Researcher: The target is a DUF4232 domain-containing protein from Mycobacterium.

Target sequence: MGHRGVTLIFTLAGGAEPCTIAGYAGVDSGAGGPLVHARPTPRGYLGGLPAGVNVAPAVILSISTQGQAIVEGIAVDGEGKPCPTYTDLLVNPPGTTNVVTVSATIEACELQVHPVTAV

Starting minibinder sequence: VIKIRSFELEKEIPIRMKDDDGYYDITIIIFKSDNDNYLLIIKTDDENKIFYLDKDELIEKLKKLL

Backbone model:
Amino acid sequence: MGHRGVTLIFTLAGGAEPCTIAGYAGVDSGAGGPLVHARPTPRGYLGGLPAGVNVAPAVILSISTQGQAIVEGIAVDGEGKPCPTYTDLLVNPPGTTNVVTVSATIEACELQVHPVTAV
Amino acid sequence: VIKIRSFELEKEIPIRMKDDDGYYDITIIIFKSDNDNYLLIIKTDDENKIFYLDKDELIEKLKKLL
């Protein structure tokens, strides 16, 4: 099941000033099947925020600090049909509208995205 | 100005550990990029520790953990 989870790493472009991101990236499925909009979740089967914590701290992106967010694939069709395998994701960082196509393989009928946390 | 890269899930390994206070469970979650960088998540009941590592650093971190 190496294709049921993807994590996204958000970094500053070289030479950019540090900035702050907080909350949830937008994540849509790309090539491979019907459009799926990822649902925000504070936690899933690959982890997440501690129990009772529903708000992640803001992340300062800098030369030394990146953001990360897990995207989980959920195979919940109820009728035994195979889920599509997507080969990219359409991602916008939290608080932005610029969409980036990210190469990633994920088999999913539904998608969930975790909040961005520092790494 | 924000770049986005993906790391794909490679391994999810539940392990029971022991320290001075007794046994506790962790899950080691490893994501790998196509340029041999890794994201290591050490998940416990209380917290997740997240490390962005190259291959040699990953091996050393795992050796110290286990």

Modeller: All structures and binding effects here are computed predictions, not measurements.

Researcher: What is the expected binding outcome of Arg5Lys+Ser6Val+Leu39Ile in the binder?

Modeller: Probably improved binding, so this mutant becomes the current lead. In the binder's first strand, Lys5 keeps the backbone hydrogen bond to target Ile9, while Val6 trades serine's bond to the target Ser103 backbone for nonpolar contact with target Val6 and Val102. In the third strand, Ile39 reaches target Ile9 as well as Thr7. Better hydrophobic packing may explain the gain, though no mutation is isolated.

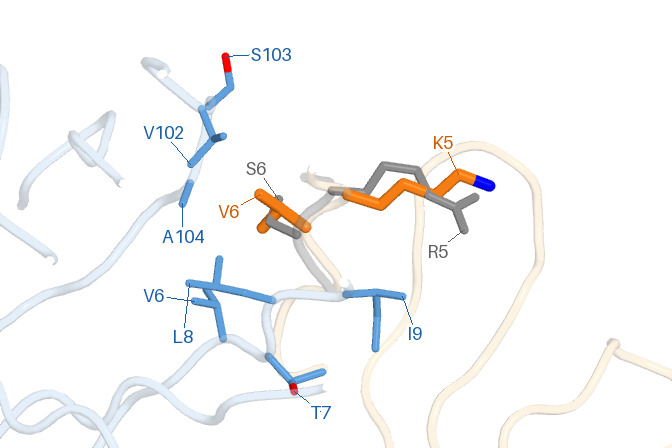
Ser6Val and Arg5Lys, with old side chains in gray, new ones in orange, and target residues including Val6, Ile9 and Val102 in blue. Dashes in these pictures mark polar contacts in a single prediction; a bond that most other predictions lack is treated as absent in the text.

Researcher: Does Phe7Met+Glu8Gly+Ile39Ala give better affinity than the current lead?

Modeller: No, far poorer predicted affinity, with no reliable complex. Binder Phe7 and Ile39 both cover target Thr7 and Ile9 in the lead, and Glu8 bonds to the target Thr105 backbone. Smaller side chains may uncover that patch, and glycine may loosen the strand.

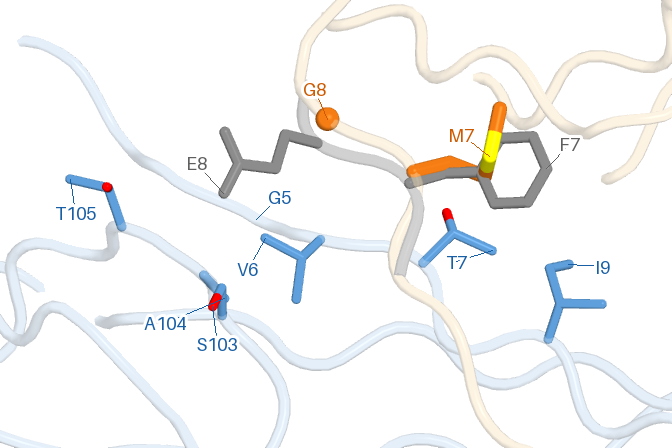
Phe7Met and Glu8Gly near target Thr7, Ile9 and Thr105.

Researcher: True or false: Glu8Met+Glu12Trp+Lys43Met would boost affinity.

Modeller: False; predicted affinity stays level, and the lead stands. Binder Met8 replaces a hydrogen bond with packing against target Val6 and Thr105. Trp12 leaves target Met1 and Tyr45 for His3 and Glu72, hydrogen bonding to the histidine. Met43 gives up a bond to the target Tyr45 backbone and rests against Leu46 and Gly47. These exchanges may cancel out.

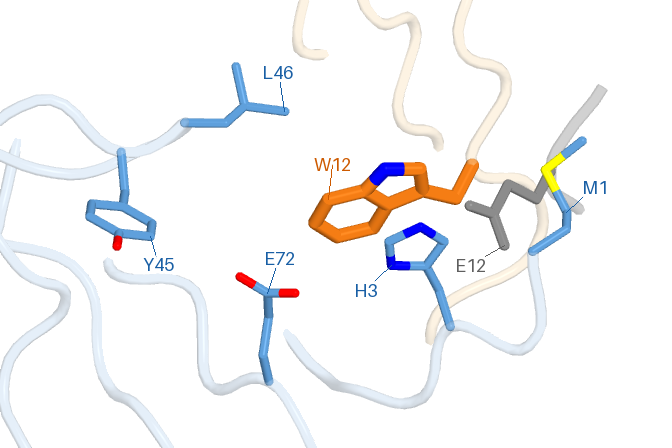
Glu12Trp with target Met1, His3, Tyr45 and Glu72.

Researcher: My colleague thinks Phe7Leu+Glu12Phe+Ile29Lys binds more poorly than the lead. Is that true?

Modeller: Yes, predicted binding is much weaker, and the binder cannot be placed reliably. It loses its aromatic ring over target Thr7 and Ile9, and the glutamate beside target Met1 and Tyr45. In its second strand, a charge replaces the isoleucine touching target Leu46, plausibly a poor match for that hydrophobic neighbor.

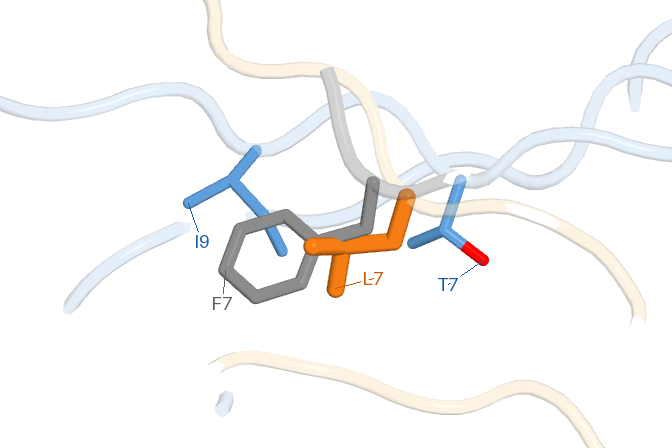
Phe7Leu beside target Thr7 and Ile9.

Researcher: What should we expect from Ile4Val+Leu9Arg+Ile39Leu+Ile41Leu?

Modeller: Probably greatly diminished binding, with no trustworthy arrangement. The lead's Ile4 sits among target Leu8, Phe10, Val91, Pro93, Val100 and Val102, a hydrophobic pocket that valine may underfill. Arg9 adds charge where the binder's backbone pairs with target Gly5. The other mutations look milder: Leu39 restores the starting residue, and Ile41 only grazes target Leu46 and Ile70.

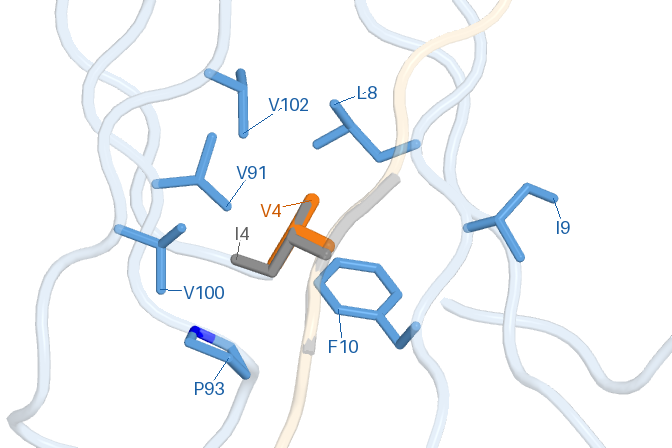
Ile4Val among target Leu8, Phe10, Val91, Pro93, Val100 and Val102.

Researcher: Does Val1Asp+Val6Leu+Tyr52Gln improve on the lead's affinity?

Modeller: No, predicted affinity is about equal, so none carries forward. Binder Asp1 keeps the backbone bond to target Ala13 but loses the packing there. Leu6 adds target Leu8 and Ala104 to its contacts, suggesting room for a somewhat larger aliphatic group. Gln52, in the binder's fourth strand, stays as peripheral as the tyrosine.

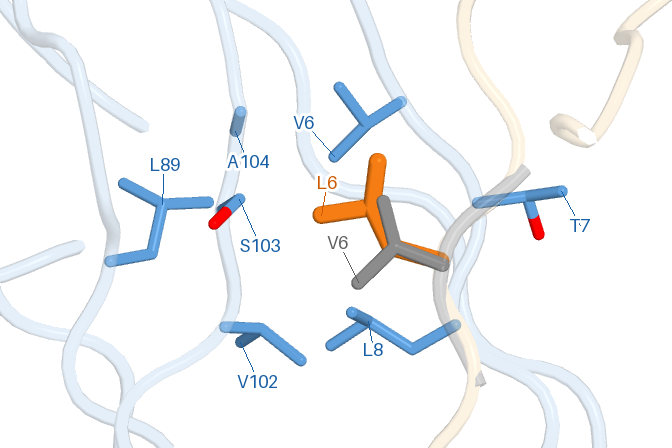
Val6Leu with target Val6, Leu8, Val102 and Ala104.

Researcher: True or false: Val6Thr+Leu9Met+Ile39Ser would raise affinity.

Modeller: False; predicted affinity falls sharply, and no convincing complex forms. Hydroxyl groups arrive where the binder's Val6 meets target Val6 and Val102, and where its Ile39 meets target Thr7 and Ile9. Weakening both nonpolar contacts may be the cause, though replacing Leu9, beside target Gly5, could contribute.

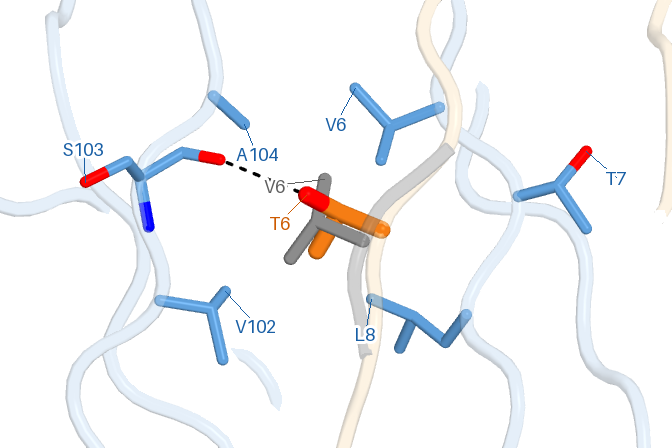
Val6Thr near target Val6 and Val102.

Researcher: Is my colleague right that Lys5Leu+Phe31Tyr+Lys43Asn binds more poorly than the lead?

Modeller: Yes, it is predicted to bind less well. Binder Leu5 adds packing against target Ile9 and Thr11, and Tyr31 keeps the second strand's contact with target Val6 and Thr7. However, the shorter Asn43 loses the bond to the target Tyr45 backbone, and binder Val1 loses packing against target Ala13. The level Met43 mutant also lacks that bond, so its loss is an incomplete explanation.

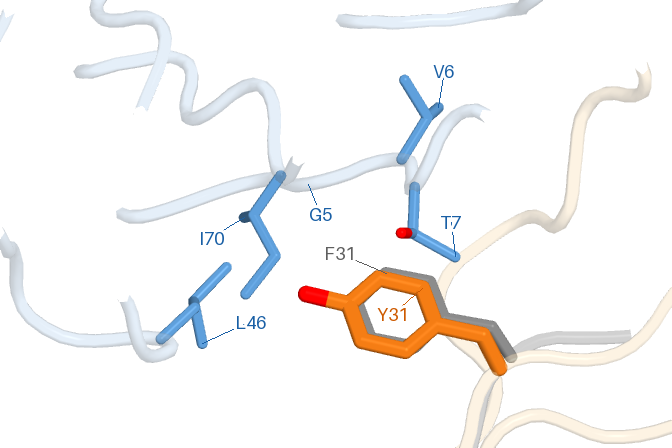
Phe31Tyr beside target Val6 and Thr7.

Researcher: What is the expected outcome of Lys5Trp+Phe31Val+Tyr52Lys?

Modeller: Probably much weaker binding, with no dependable placement. Trp5 adds bulk where the binder pairs with target Ile9, Val31 removes the ring lying against target Val6 and Thr7, and Lys52 puts charge at the rim. Crowding or a cavity could be responsible, but there are no reliable new contacts to settle it.

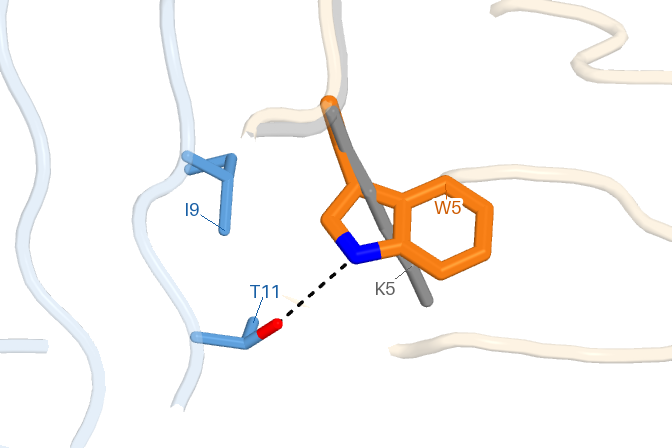
Lys5Trp near target Ile9 and Thr11.

Researcher: Does Ile4Leu+Ile29Val+Ile41Arg+Asn48Val give better affinity than the lead?

Modeller: No, poorer predicted affinity. Binder Leu4 loses target Leu8 and Pro93, suggesting that shape matters in this pocket even at equal size. The smaller Val29 only brushes target Leu46, and Val48 loses asparagine's faint contact with target Gly47 and Gly48. Arg41 gains a hydrogen bond to target Gln68 and lies against Ile70, but the combination still falls short.

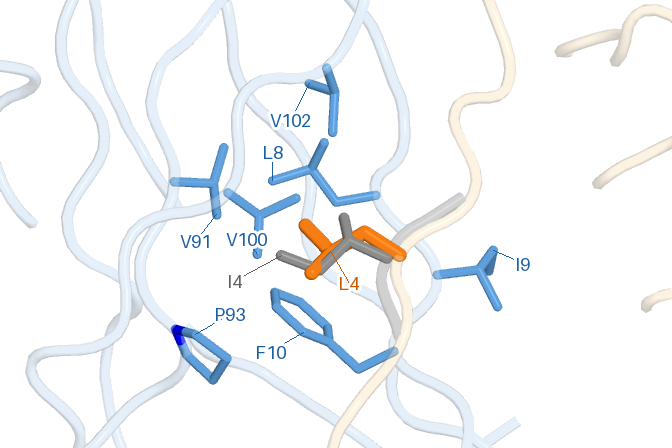
Ile4Leu among target Leu8, Phe10, Val91, Pro93, Val100 and Val102.

Researcher: True or false: Ile2Phe+Val6Tyr+Ile41Trp would strengthen binding.

Modeller: False; predicted binding drops steeply, leaving no credible complex. The lead's Ile2 nestles against target Phe10, Cys19, Leu61 and Pro93, its Val6 against target Val6 and Val102, and its Ile41 near target Leu46 and Ile70. Aromatic rings at all these sites may be too bulky for the binder's first strand to seat.

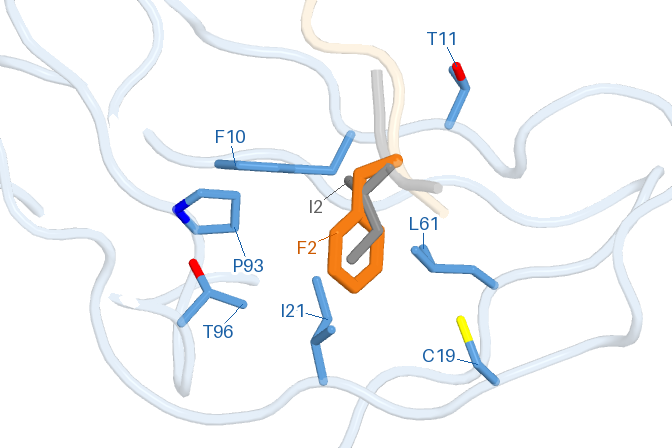
Ile2Phe with target Phe10, Cys19, Leu61 and Pro93.

Researcher: My colleague expects Lys3Asn+Phe7Tyr+Tyr52Leu to bind more poorly than the lead. Do you agree?

Modeller: No, predicted binding is comparable, and the lead is unchanged. Binder Asn3 preserves the backbone bond to target Thr11 and the contact with Ala13. Tyr7 still bonds to the target Thr7 backbone and covers Ile9, though it loses packing against Thr7. Leu52 remains marginal. Keeping both the strand pairing and a ring at binder position 7 may explain the tolerance.

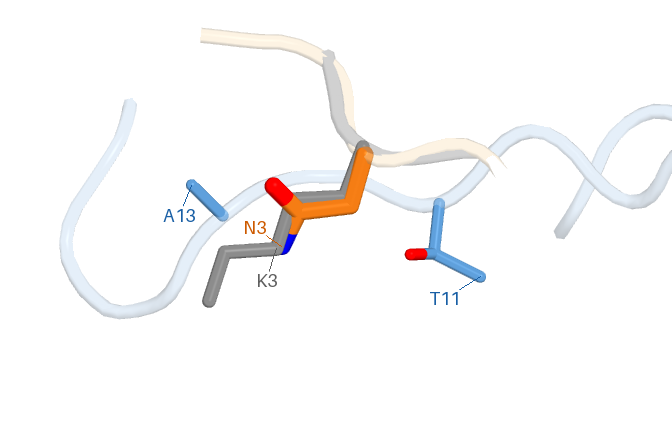
Lys3Asn beside target Thr11 and Ala13.

Researcher: What is the likely effect of Ile4Leu+Glu12Phe+Ile39Thr?

Modeller: Probably greatly diminished binding. Binder Leu4 again misses target Leu8 and Pro93, and the smaller, more polar Thr39 hardly reaches target Thr7 and Ile9. Phe12 lies against target His3, Tyr45 and Leu46, which apparently cannot make up for the thinner packing elsewhere.

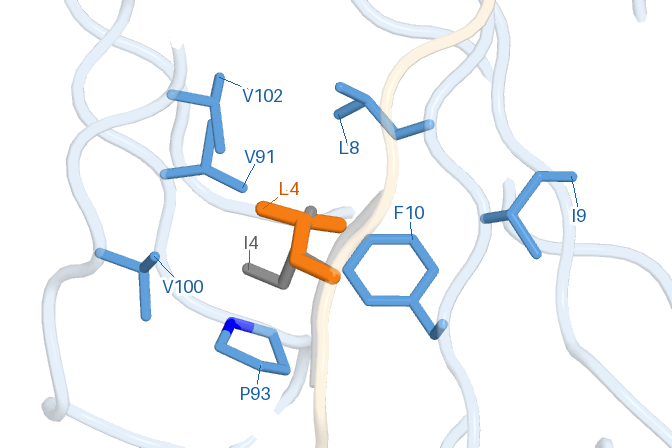
Ile4Leu with target Leu8, Phe10, Pro93 and Val102.

Researcher: Does Lys3Arg+Ile4Val+Leu9Glu+Glu12Val beat the lead's affinity?

Modeller: No, predicted affinity is far poorer, and the binding mode is uncertain. Arg3 is a conservative change beside target Ala13, but Val4 shortens the side chain in the target's Phe10 pocket. Glu9 brings charge near target Gly5, and Val12 replaces the glutamate touching target Tyr45. As before, a smaller binder residue 4 accompanies a charged residue 9, so their effects cannot be separated.

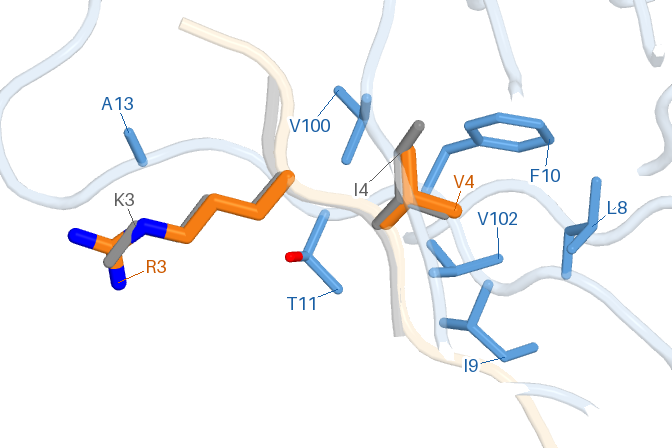
Ile4Val and Lys3Arg near target Leu8, Phe10, Thr11 and Ala13.

Researcher: True or false: Val1Ser+Asn48Ile+Ile50Thr would boost affinity.

Modeller: True, predicted affinity goes up, making this the current lead. Binder Ser1 keeps the backbone bond to target Ala13 without valine's packing. In the fourth strand, Ile48 settles against target Gly47 and Thr50 against target Val119, where their predecessors made only glancing contact. A closer fit along this edge may be the reason.

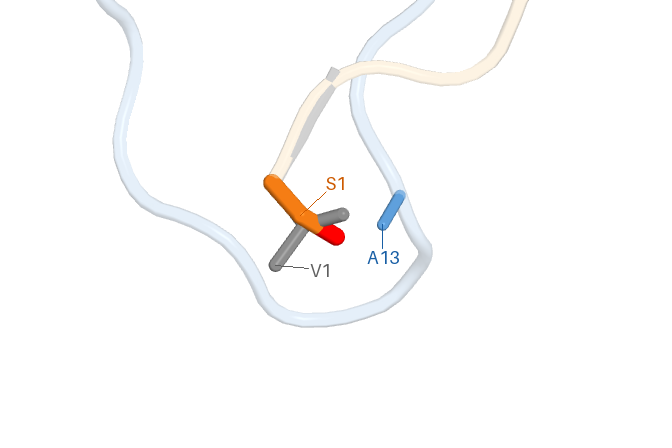
Val1Ser beside target Ala13.

Researcher: Is it true, as my colleague thinks, that Phe7Tyr+Asp34Lys+Ile48Gln binds more poorly than this lead?

Modeller: Yes, the prediction is weaker binding. Binder Tyr7 behaves as it does in the earlier, level mutant, and Lys34, in a loop, just skims target Ser103. Gln48 loses the close contact with target Gly47. Binder Ile4, Val6 and Thr50 also lose contact with target Pro93, Val6 and Val119 respectively, hinting at a wider shift in fit.

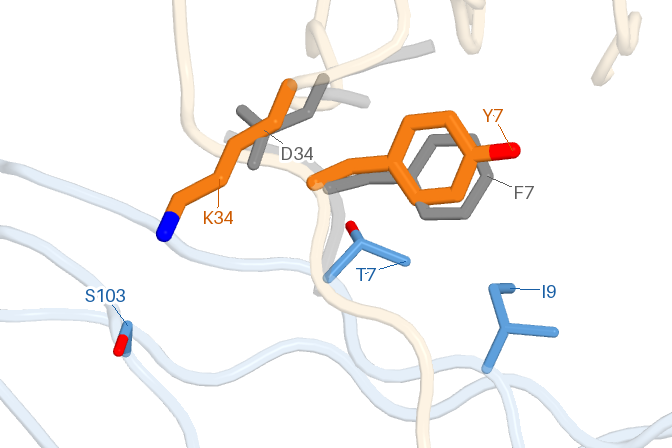
Phe7Tyr and Asp34Lys near target Thr7, Ile9 and Ser103.

Researcher: What is the expected binding outcome of Lys3Asn+Phe7Tyr+Ile29Phe+Ile41Arg?

Modeller: Probably improved binding, so it becomes the lead. Binder Asn3 and Tyr7 preserve the strand pairing. The larger Phe29 reaches target Tyr45 as well as Leu46. Arg41, replacing a loosely engaged isoleucine, hydrogen bonds to target Thr7 and Gln68 and lies along Ile70, which suits its polar tip and long aliphatic stem. Some packing is lost, including binder Ile48 against target Gly47. Since Asn3 and Tyr7 appear together in a level mutant, Phe29 and Arg41 are the likelier contributors, though neither is isolated.

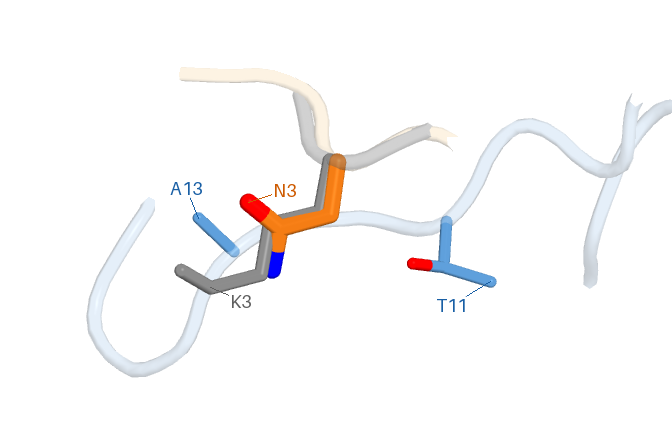
Lys3Asn with target Thr11 and Ala13.

Researcher: Which design is best overall?

Modeller: That last mutant, which has a confidently modelled interface and far better predicted binding than the start. It carries Val1Ser+Lys3Asn+Arg5Lys+Ser6Val+Phe7Tyr+Ile29Phe+Leu39Ile+Ile41Arg+Asn48Ile+Ile50Thr.

Final sequence: SINIKVYELEKEIPIRMKDDDGYYDITIFIFKSDNDNYILRIKTDDEIKTFYLDKDELIEKLKKLL

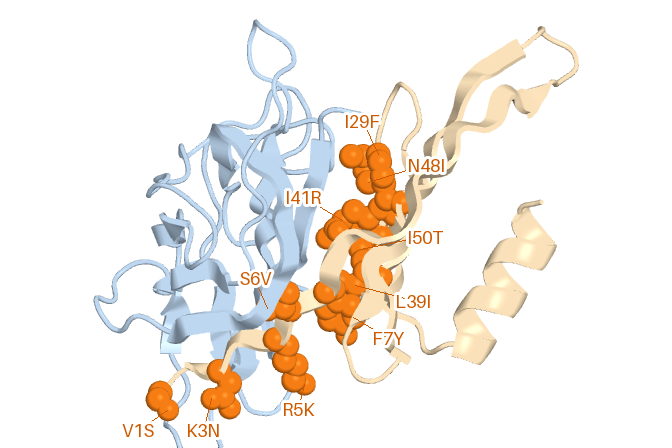
The whole final complex, with the target in pale blue, the binder in pale orange and side chains that differ from the start as orange spheres.

Researcher: What does this target want from a binder?

Modeller: The predictions favor a strand that pairs along the target's own, with binder residues 1, 3, 5, 7 and 9 making backbone bonds to target Ala13, Thr11, Ile9, Thr7 and Gly5. Between them, aliphatic side chains fill the hydrophobic surface: isoleucine at 2 against target Phe10, Leu61 and Pro93, isoleucine at 4 in the neighboring pocket, and valine or leucine at 6 against target Val6 and Val102.

They also favor phenylalanine or tyrosine at binder position 7 and leucine at 9, backed by Phe29 against target Tyr45 and Leu46, Phe31 against target Val6, and Ile39 against target Thr7. Binder Arg41 suits target Thr7 and Gln68, although it also appears in a weaker mutant. Binder positions 1, 3 and 52 seem more forgiving.

Every mutant carries several mutations, so the cautions are inferences. In the binder, the predictions argue against replacing Ile4, putting rings at 2 and 6, losing the ring at 7 or 31, placing charge at 9 or 29, and using a small or polar residue at 39.